# Substitutions in a minibinder against a helix-turn-helix protein

The starting design was a 70-residue helical minibinder that laid its third helix across the target, a helix-turn-helix conjugative transposon-like domain-containing protein.

Target sequence: MKRRKYKYRELLPLAVSDAAQAGDTDAVEQVLRYYEGYINKLCTRTVYDESGCPHACLDEYMKSRLENKLIRAILGVN

Starting binder: SIEEKILDILEKLMGEETDPITALAIIKILEKLLKSGGKNSSYSISIISIYIYIFKELLKEVFELEEEIQ

In silico complex, binder last:
């Protein structure tokens, strides 16, 4: 296991982006995993429980929308 | 280097709690910095441009979803 956590500085190679655009499912999966942390951050909402206490909650509908947008954006990059 | 500065800012956006309006403004500034750079490490700039484009598209979707919630 690497000591570094999966860091945003590790950029996705152009070859992976090109392969995802060509429909390579392994490449598409790599792209989704690469951006998953950012998508999760964008989809985290504050939800208040019955006592009024705030909680961070992942919005699954929003996550699905962003994953679909990511795929559409990848296909349109070239 | 300008490339490292851009990557540091992007990591900050991804790792910190930054509201979508501020994040989009920062992304637009980074986009302008890439354009004004003129001279290139063309491989690195190509990768960073795709990264910025993807982040911008994701932020735009967030804004569209916020409009739908109303």
């Amino acid at each position: 296991m690497k000591r570094r956590k999966y860091k945003y500085r590790e950029l996705l190679p152009l070859a992976v982006s090109d392969a995802a655009q060509a429909g390579d499912t392994d490449a598409v999966e790599q792209v989704l995993r690469y951006y998953e942390g950012y998508i999760n951050k964008l989809c985290t909402r504050t939800v208040y429980d019955e006592s009024g206490c705030p909680h961070a909650c992942l919005d699954e509908y929003m996550k699905s929308r962003l994953e679909n947008k990511l795929i559409r954006a990848i296909l349109g990059v070239n | 280097s300008i490339e490292e500065k851009i990557l540091d800012i992007l990591e900050k956006l991804m790792g910190e709690e930054t509201d979508p309006i501020t994040a989009l403004a920062i992304i637009k500034i980074l986009e302008k910095l890439l354009k004004s750079g003129g001279k290139n490490s063309s491989y690195s700039i190509s990768i960073i441009s795709i990264y910025i484009y993807i982040f911008k598209e994701l932020l735009k979707e967030v804004f569209e979803l916020e409009e739908e919630i109303q």

Binder Ile54, Phe55, Leu58 and Val62 covered a hydrophobic surface including target Tyr35, Tyr38, Leu42, Leu66 and Leu70, while flanking glutamates paired with target Arg65 and Lys69. The binder's first helix reached the target loop around Arg9 and Leu11.

All structures and effects on binding described here were computed, not measured. Each round modified the baseline, the best design up to that point. Substitutions were always in the binder, and the residues named as their contacts belong to the target.

1. The first round changed tyrosine 51 to lysine, phenylalanine 55 to leucine and leucine 65 to isoleucine. The tyrosine had rested against Leu11, Tyr34 and Tyr35, the phenylalanine against Tyr35 and Tyr38, and the leucine against Met62 and Arg65. Predicted affinity increased, and all three were kept. The lysine hydrogen-bonded to Tyr34, the new leucine retained Tyr38, and the isoleucine kept both partners. Binder Leu13 gained Tyr38 and binder Met14 gained Tyr35, so removing two rings may have let the first helix settle closer.

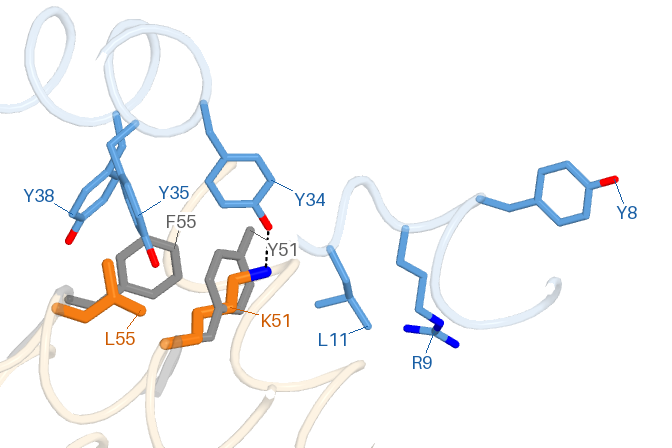
Tyrosine 51 to lysine and phenylalanine 55 to leucine near target Tyr34, Tyr35 and Tyr38, with old side chains gray, new ones orange and target residues blue. Dashes in these pictures mark polar contacts in a single prediction; only those that persist from model to model count as bonds in the text.

2. Next came glutamate 17 to aspartate, in a loop that grazed Lys41, and serine 46 to arginine, beside Leu14. The pair was predicted to stabilize the complex and entered the baseline. Both positions kept the same partners, so the contacts did not explain the gain.

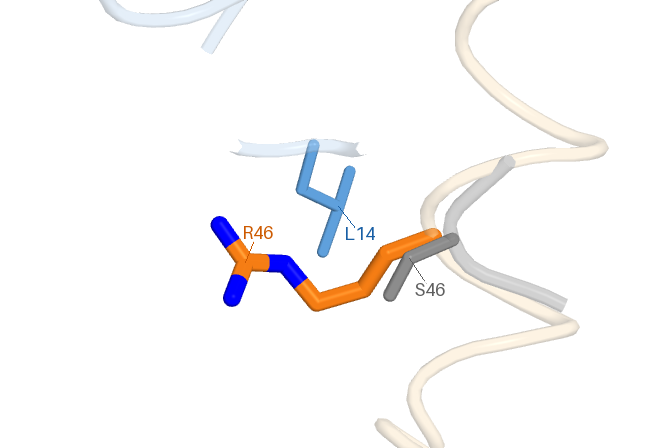
Serine 46 to arginine beside target Leu14.

3. Lysine 51 to glycine was combined with tyrosine 53 to valine and valine 62 to phenylalanine. The lysine had hydrogen-bonded to Tyr34 and the Tyr8 backbone, the tyrosine had covered Ala73 and Val77, and the valine had touched Leu42 and Leu66. The set was computed to be unfavorable and was dropped. The phenylalanine reached Leu42 and Met62, but positions 51 and 53 lost nearly all contact, which probably outweighed new interactions around target Leu42 and Arg45.

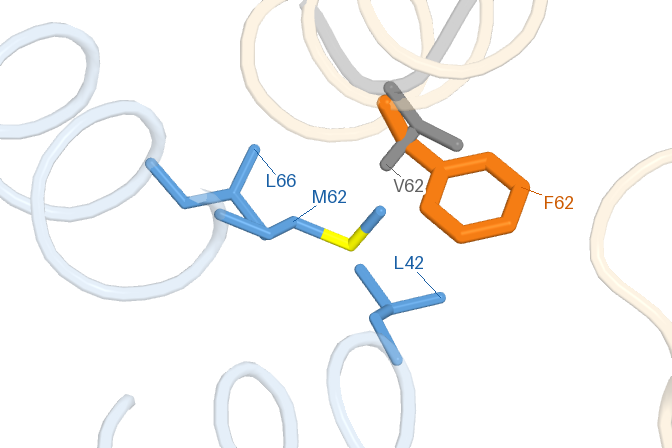
Valine 62 to phenylalanine among target Leu42, Met62 and Leu66.

4. This round changed glutamate 4 to alanine, methionine 14 to arginine and leucine 55 to tryptophan. The glutamate had only brushed Arg9, whereas the methionine and leucine shared Tyr35 and Tyr38, with the methionine also reaching Tyr8 and Lys41. Predicted affinity decreased sharply, and the baseline stood. The variant could not be placed reliably. A charge and a bulky ring may have been too much for this aromatic patch.

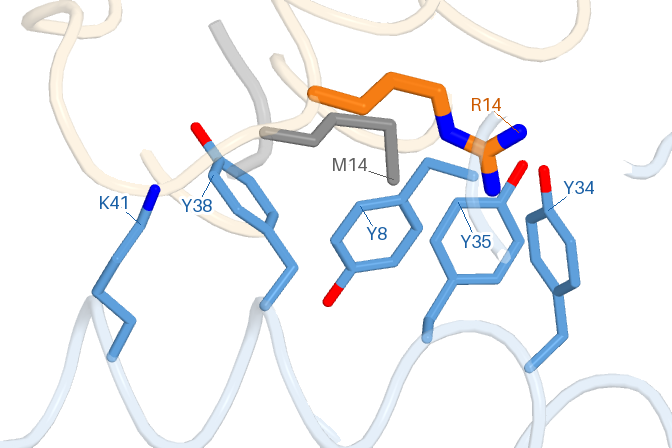
Methionine 14 to arginine, overlaid on the baseline pose near target Tyr8, Tyr35 and Tyr38.

5. Aspartate 17 to glutamate, at the fringe of Lys41, accompanied tyrosine 43 to phenylalanine. The tyrosine had lain against Leu14 and hydrogen-bonded to its backbone. The pair was predicted to be strongly deleterious and was discarded. No dependable binding geometry emerged. Since earlier designs had accommodated glutamate at position 17, the missing hydroxyl seemed the likelier cause, though it was not tested alone.

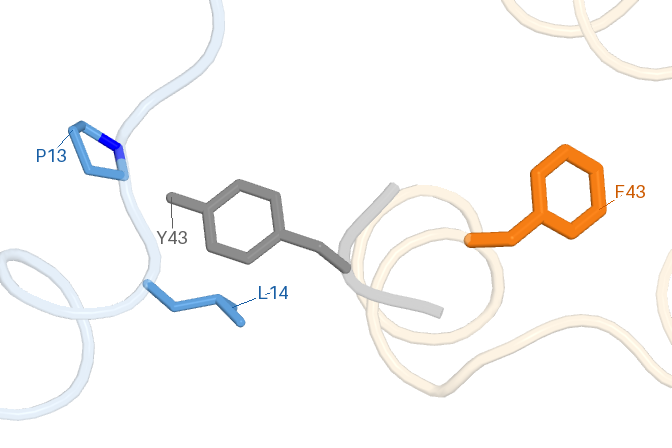
Tyrosine 43 to phenylalanine, overlaid on the baseline pose beside target Pro13 and Leu14.

6. Aspartate 8 to serine and isoleucine 47 to glutamine replaced, respectively, a salt bridge partner of Arg9 and a side chain resting on Leu11 and Leu14. They were predicted to be neutral and were not retained. The serine hydrogen-bonded to Arg9, and the glutamine kept both leucines while bonding to the Leu12 backbone. Losses elsewhere, including the backbone bond from binder Met14 to target Lys41, may have offset the gains.

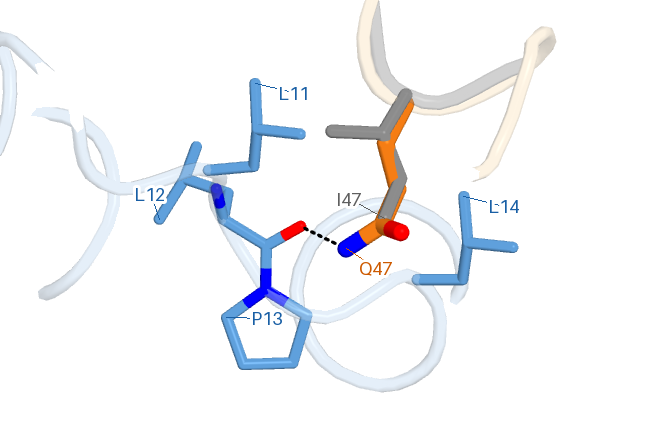
Isoleucine 47 to glutamine against target Leu11, Leu12 and Leu14.

7. Lysine 51 to arginine altered the residue bonded to Tyr8 and Tyr34, and glutamate 64 to methionine altered one that scarcely reached Arg65. Predicted affinity was essentially unchanged, so the baseline remained. The arginine kept Tyr34 and moved its backbone bond to Glu10, apparently an even trade. The methionine found no lasting partner.

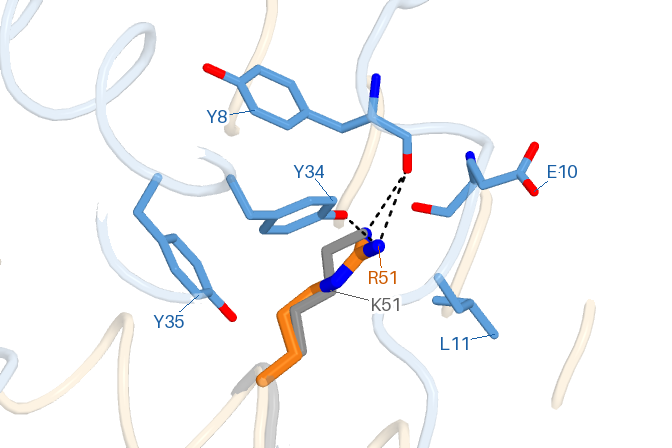
Lysine 51 to arginine near target Tyr8, Glu10 and Tyr34.

8. The substitutions here were isoleucine 54 to leucine, leucine 55 to phenylalanine and glutamate 61 to serine. Position 54 had touched Tyr35 and Leu70, and position 55 Tyr35 and Tyr38. The glutamate had paired with Arg65 while lying along Leu66 and Lys69. The combination was predicted to destabilize the complex severely and was rejected, its placement uncertain. Phenylalanine had fitted in the starting design, so suspicion fell more on the lost salt bridge or the altered branching at 54.

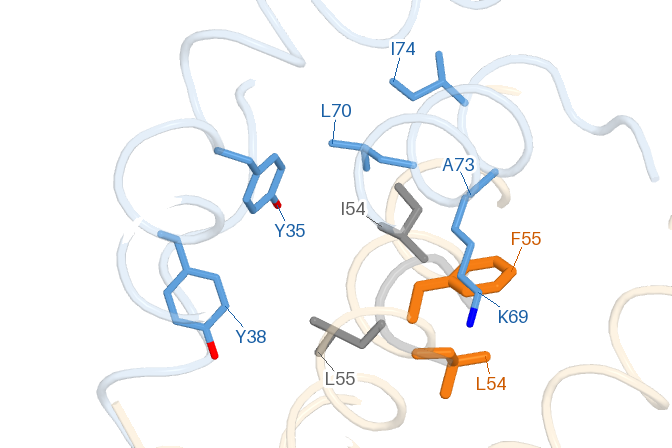
Leucine 55 to phenylalanine and isoleucine 54 to leucine near target Tyr35, Tyr38 and Leu70.

9. Glutamate 61 to tryptophan came with valine 62 to aspartate and glutamate 68 to aspartate. Both glutamates had formed salt bridges with Arg65, and the valine had sat against Leu42 and Leu66. The result was computed to be highly unfavorable and was set aside. There was no trustworthy structure to inspect, but putting a carboxylate against two leucines while disturbing the charge pairs was plausibly costly.

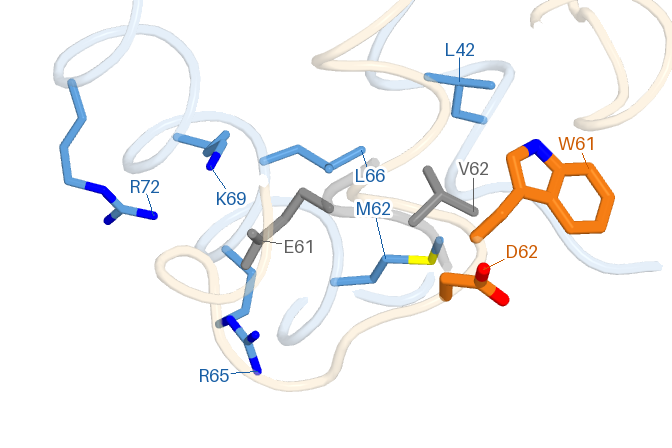
Glutamate 61 to tryptophan and valine 62 to aspartate, overlaid on the baseline pose near target Leu42, Arg65 and Leu66.

10. Three neighbors changed together: glutamate 57 to aspartate, leucine 58 to tyrosine and leucine 59 to tyrosine. The glutamate had paired with Lys69 and touched Ala73. Position 58 had nestled among Ile39, Leu66 and Leu70, while 59 skimmed Tyr38 and Leu42. Predicted affinity decreased steeply, and none was kept. The binding mode was unresolved. Tyrosine may have been too large at 58, and aspartate too short to reach target Lys69.

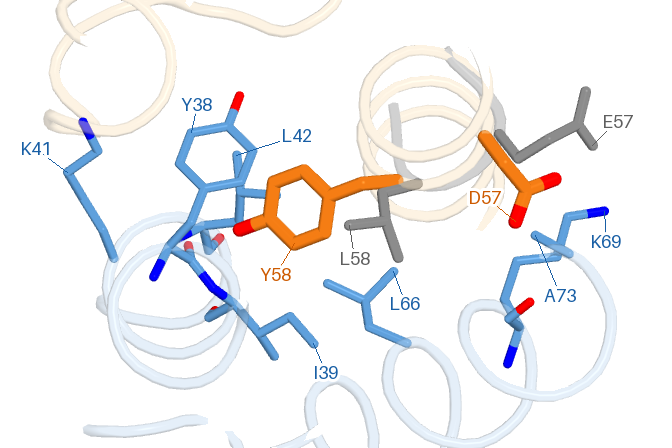
Leucine 58 to tyrosine and glutamate 57 to aspartate, overlaid on the baseline pose near target Ile39, Leu66 and Lys69.

11. Methionine 14 to tyrosine replaced the side chain lying among Tyr8, Tyr35 and Tyr38, and leucine 59 to asparagine replaced a marginal neighbor of Tyr38 and Leu42. The pair was predicted to be strongly deleterious and was dropped. The binder could not be positioned with confidence. As in round 4, the target's tyrosines may have needed the flexible, nonpolar methionine, although neither round isolated it.

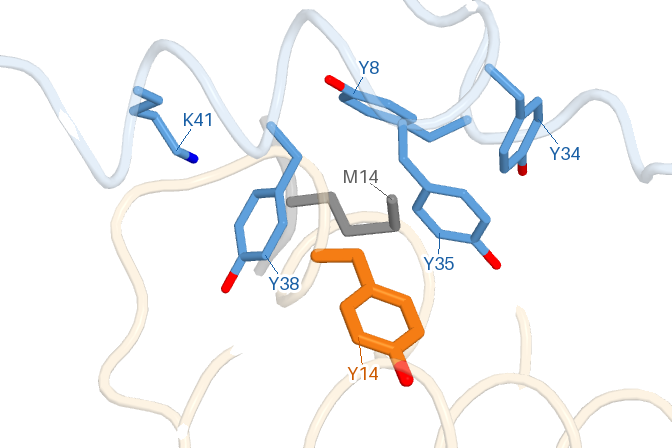
Methionine 14 to tyrosine, overlaid on the baseline pose among target Tyr8, Tyr35 and Tyr38.

12. Isoleucine 54 to histidine was paired with isoleucine 69 to arginine. The first had contacted Tyr35 and Leu70, and the second had no consistent partner. The change was computed to be favorable and became the baseline. The histidine kept both contacts and added a hydrogen bond to Tyr35, while the arginine formed a salt bridge with Asp59 despite the nearby positive charge of target Arg45. Either polar interaction could have supplied the gain.

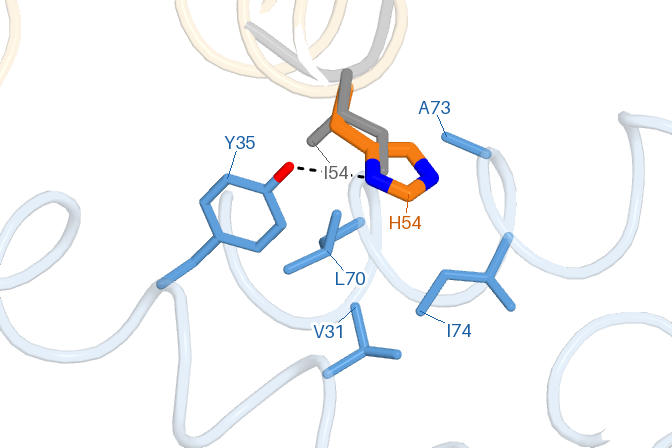
Isoleucine 54 to histidine beside target Tyr35 and Leu70.

13. Aspartate 8 to glutamate lengthened a partner of Arg9, and isoleucine 47 to arginine changed the residue on Leu11 and Leu14. The effect was predicted to be neutral, leaving the baseline in place. The arginine retained both leucines and bonded to the backbone of Leu11 and Leu12, but the glutamate lost the salt bridge, perhaps cancelling any benefit.

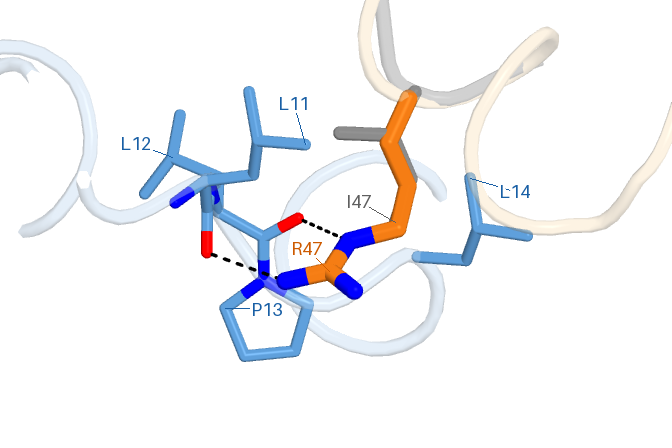
Isoleucine 47 to arginine against target Leu11, Leu12 and Leu14.

14. Serine 44 to valine, at a position with no persistent contact, accompanied isoleucine 47 to glutamine, on Leu11 and Leu14. Together they were predicted to be beneficial and were carried forward. The valine lightly touched Leu11, and the glutamine again added a bond to the Leu12 backbone while keeping both leucines. The difference from round 6 could have reflected the valine, the retained binder Asp8 or the newer baseline.

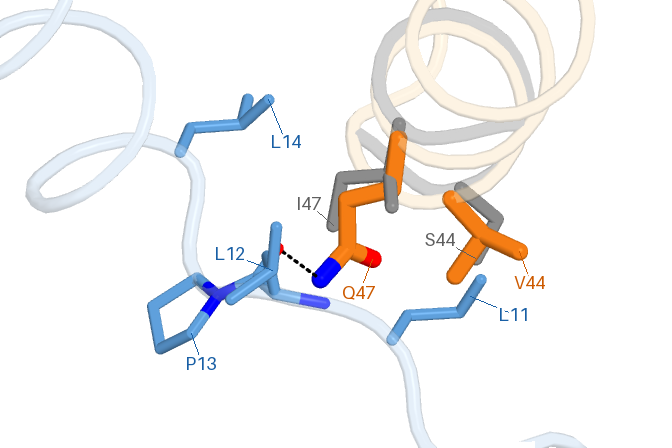
Isoleucine 47 to glutamine and serine 44 to valine along target Leu11 to Leu14.

15. Glutamate 4 to asparagine and aspartate 17 to glutamate affected residues that had only grazed Arg9 and Lys41, respectively. Predicted affinity stayed about level, and neither was adopted. The asparagine still brushed Arg9 and the glutamate made no regular contact, suggesting that both sites were peripheral. This also pointed to position 43 as the problem in round 5.

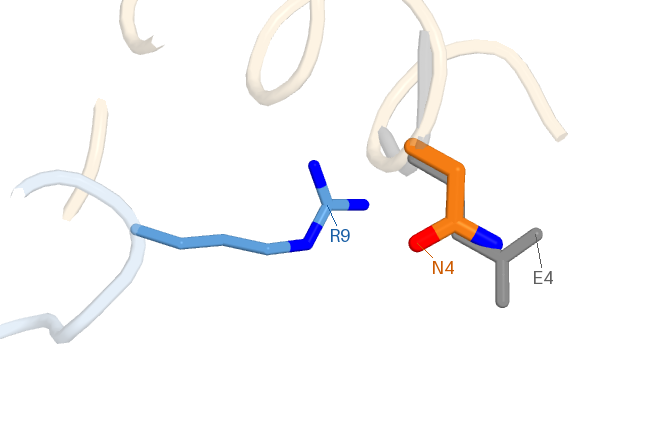
Glutamate 4 to asparagine near target Arg9.

16. Isoleucine 48 to valine shortened a residue touching Leu11, and lysine 51 to methionine replaced the one bonded to Tyr8 and Tyr34. The pair was computed to be neutral and was not kept. The valine retained Leu11, and the methionine lay against Leu11, Leu12 and Tyr34, so nonpolar contact apparently could stand in for the lysine's bonds. Binder Tyr43 also lost its bond to the Leu14 backbone, a caution against explaining round 5 by that bond alone.

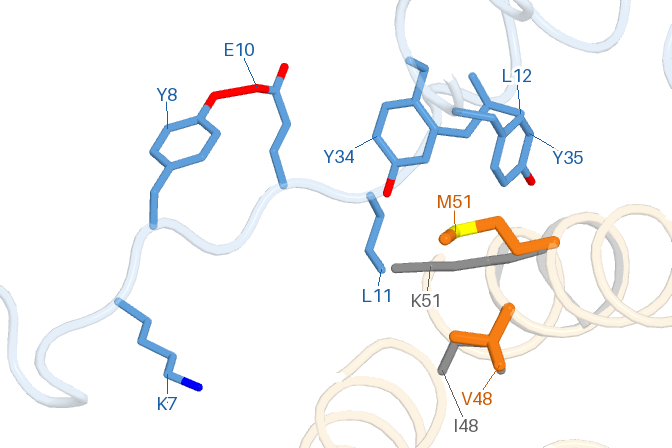
Lysine 51 to methionine and isoleucine 48 to valine near target Leu11, Leu12 and Tyr34.

17. Aspartate 17 to serine and leucine 59 to methionine changed two glancing contacts, the first with Lys41 and the second with Tyr38 and Leu42. Predicted affinity hardly moved, and the baseline held. The serine remained marginal, while the methionine engaged both partners more fully. Losses elsewhere, including binder Met14 against target Tyr35, may have balanced this.

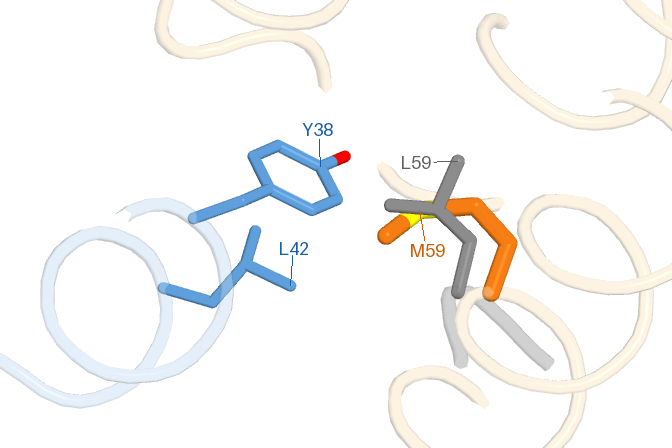
Leucine 59 to methionine beside target Tyr38 and Leu42.

The best design came from round 14 and carried the substitutions of rounds 1, 2, 12 and 14. Its interface was modelled confidently, and it was predicted to be far more favorable than the start.

Final binder: SIEEKILDILEKLMGEDTDPITALAIIKILEKLLKSGGKNSSYVIRQISIKIYHLKELLKEVFEIEEERQ

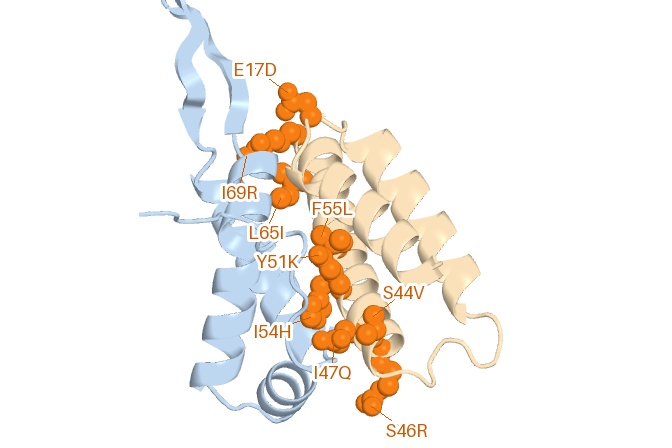
The final complex, with the target pale blue, the binder pale orange and side chains that differ from the start as orange spheres.

Against this target, the predictions favored moderately sized nonpolar side chains at binder positions 14, 55, 58 and 62, covering target Tyr35, Tyr38, Ile39, Leu42 and Leu66. Around that center they favored complementary charges: binder Asp8 and Glu11 for target Arg9, binder Glu57, Glu61 and Glu68 for target Lys69 and Arg65, and binder Arg69 for target Asp59. The preferred design also used side chains that both pack and hydrogen-bond, with binder Tyr43 and Gln47 on the target's Leu11 to Leu14 stretch and binder His54 on target Tyr35. Position 51 accepted lysine, arginine or methionine, suggesting that length and flexibility mattered more than charge. The predictions disfavored designs that put bulky rings or charges into the nonpolar center, replaced the salt-bridging glutamates of the third helix, or removed the hydroxyl of binder Tyr43. Because substitutions always came in groups, each of these single-position preferences remains an inference.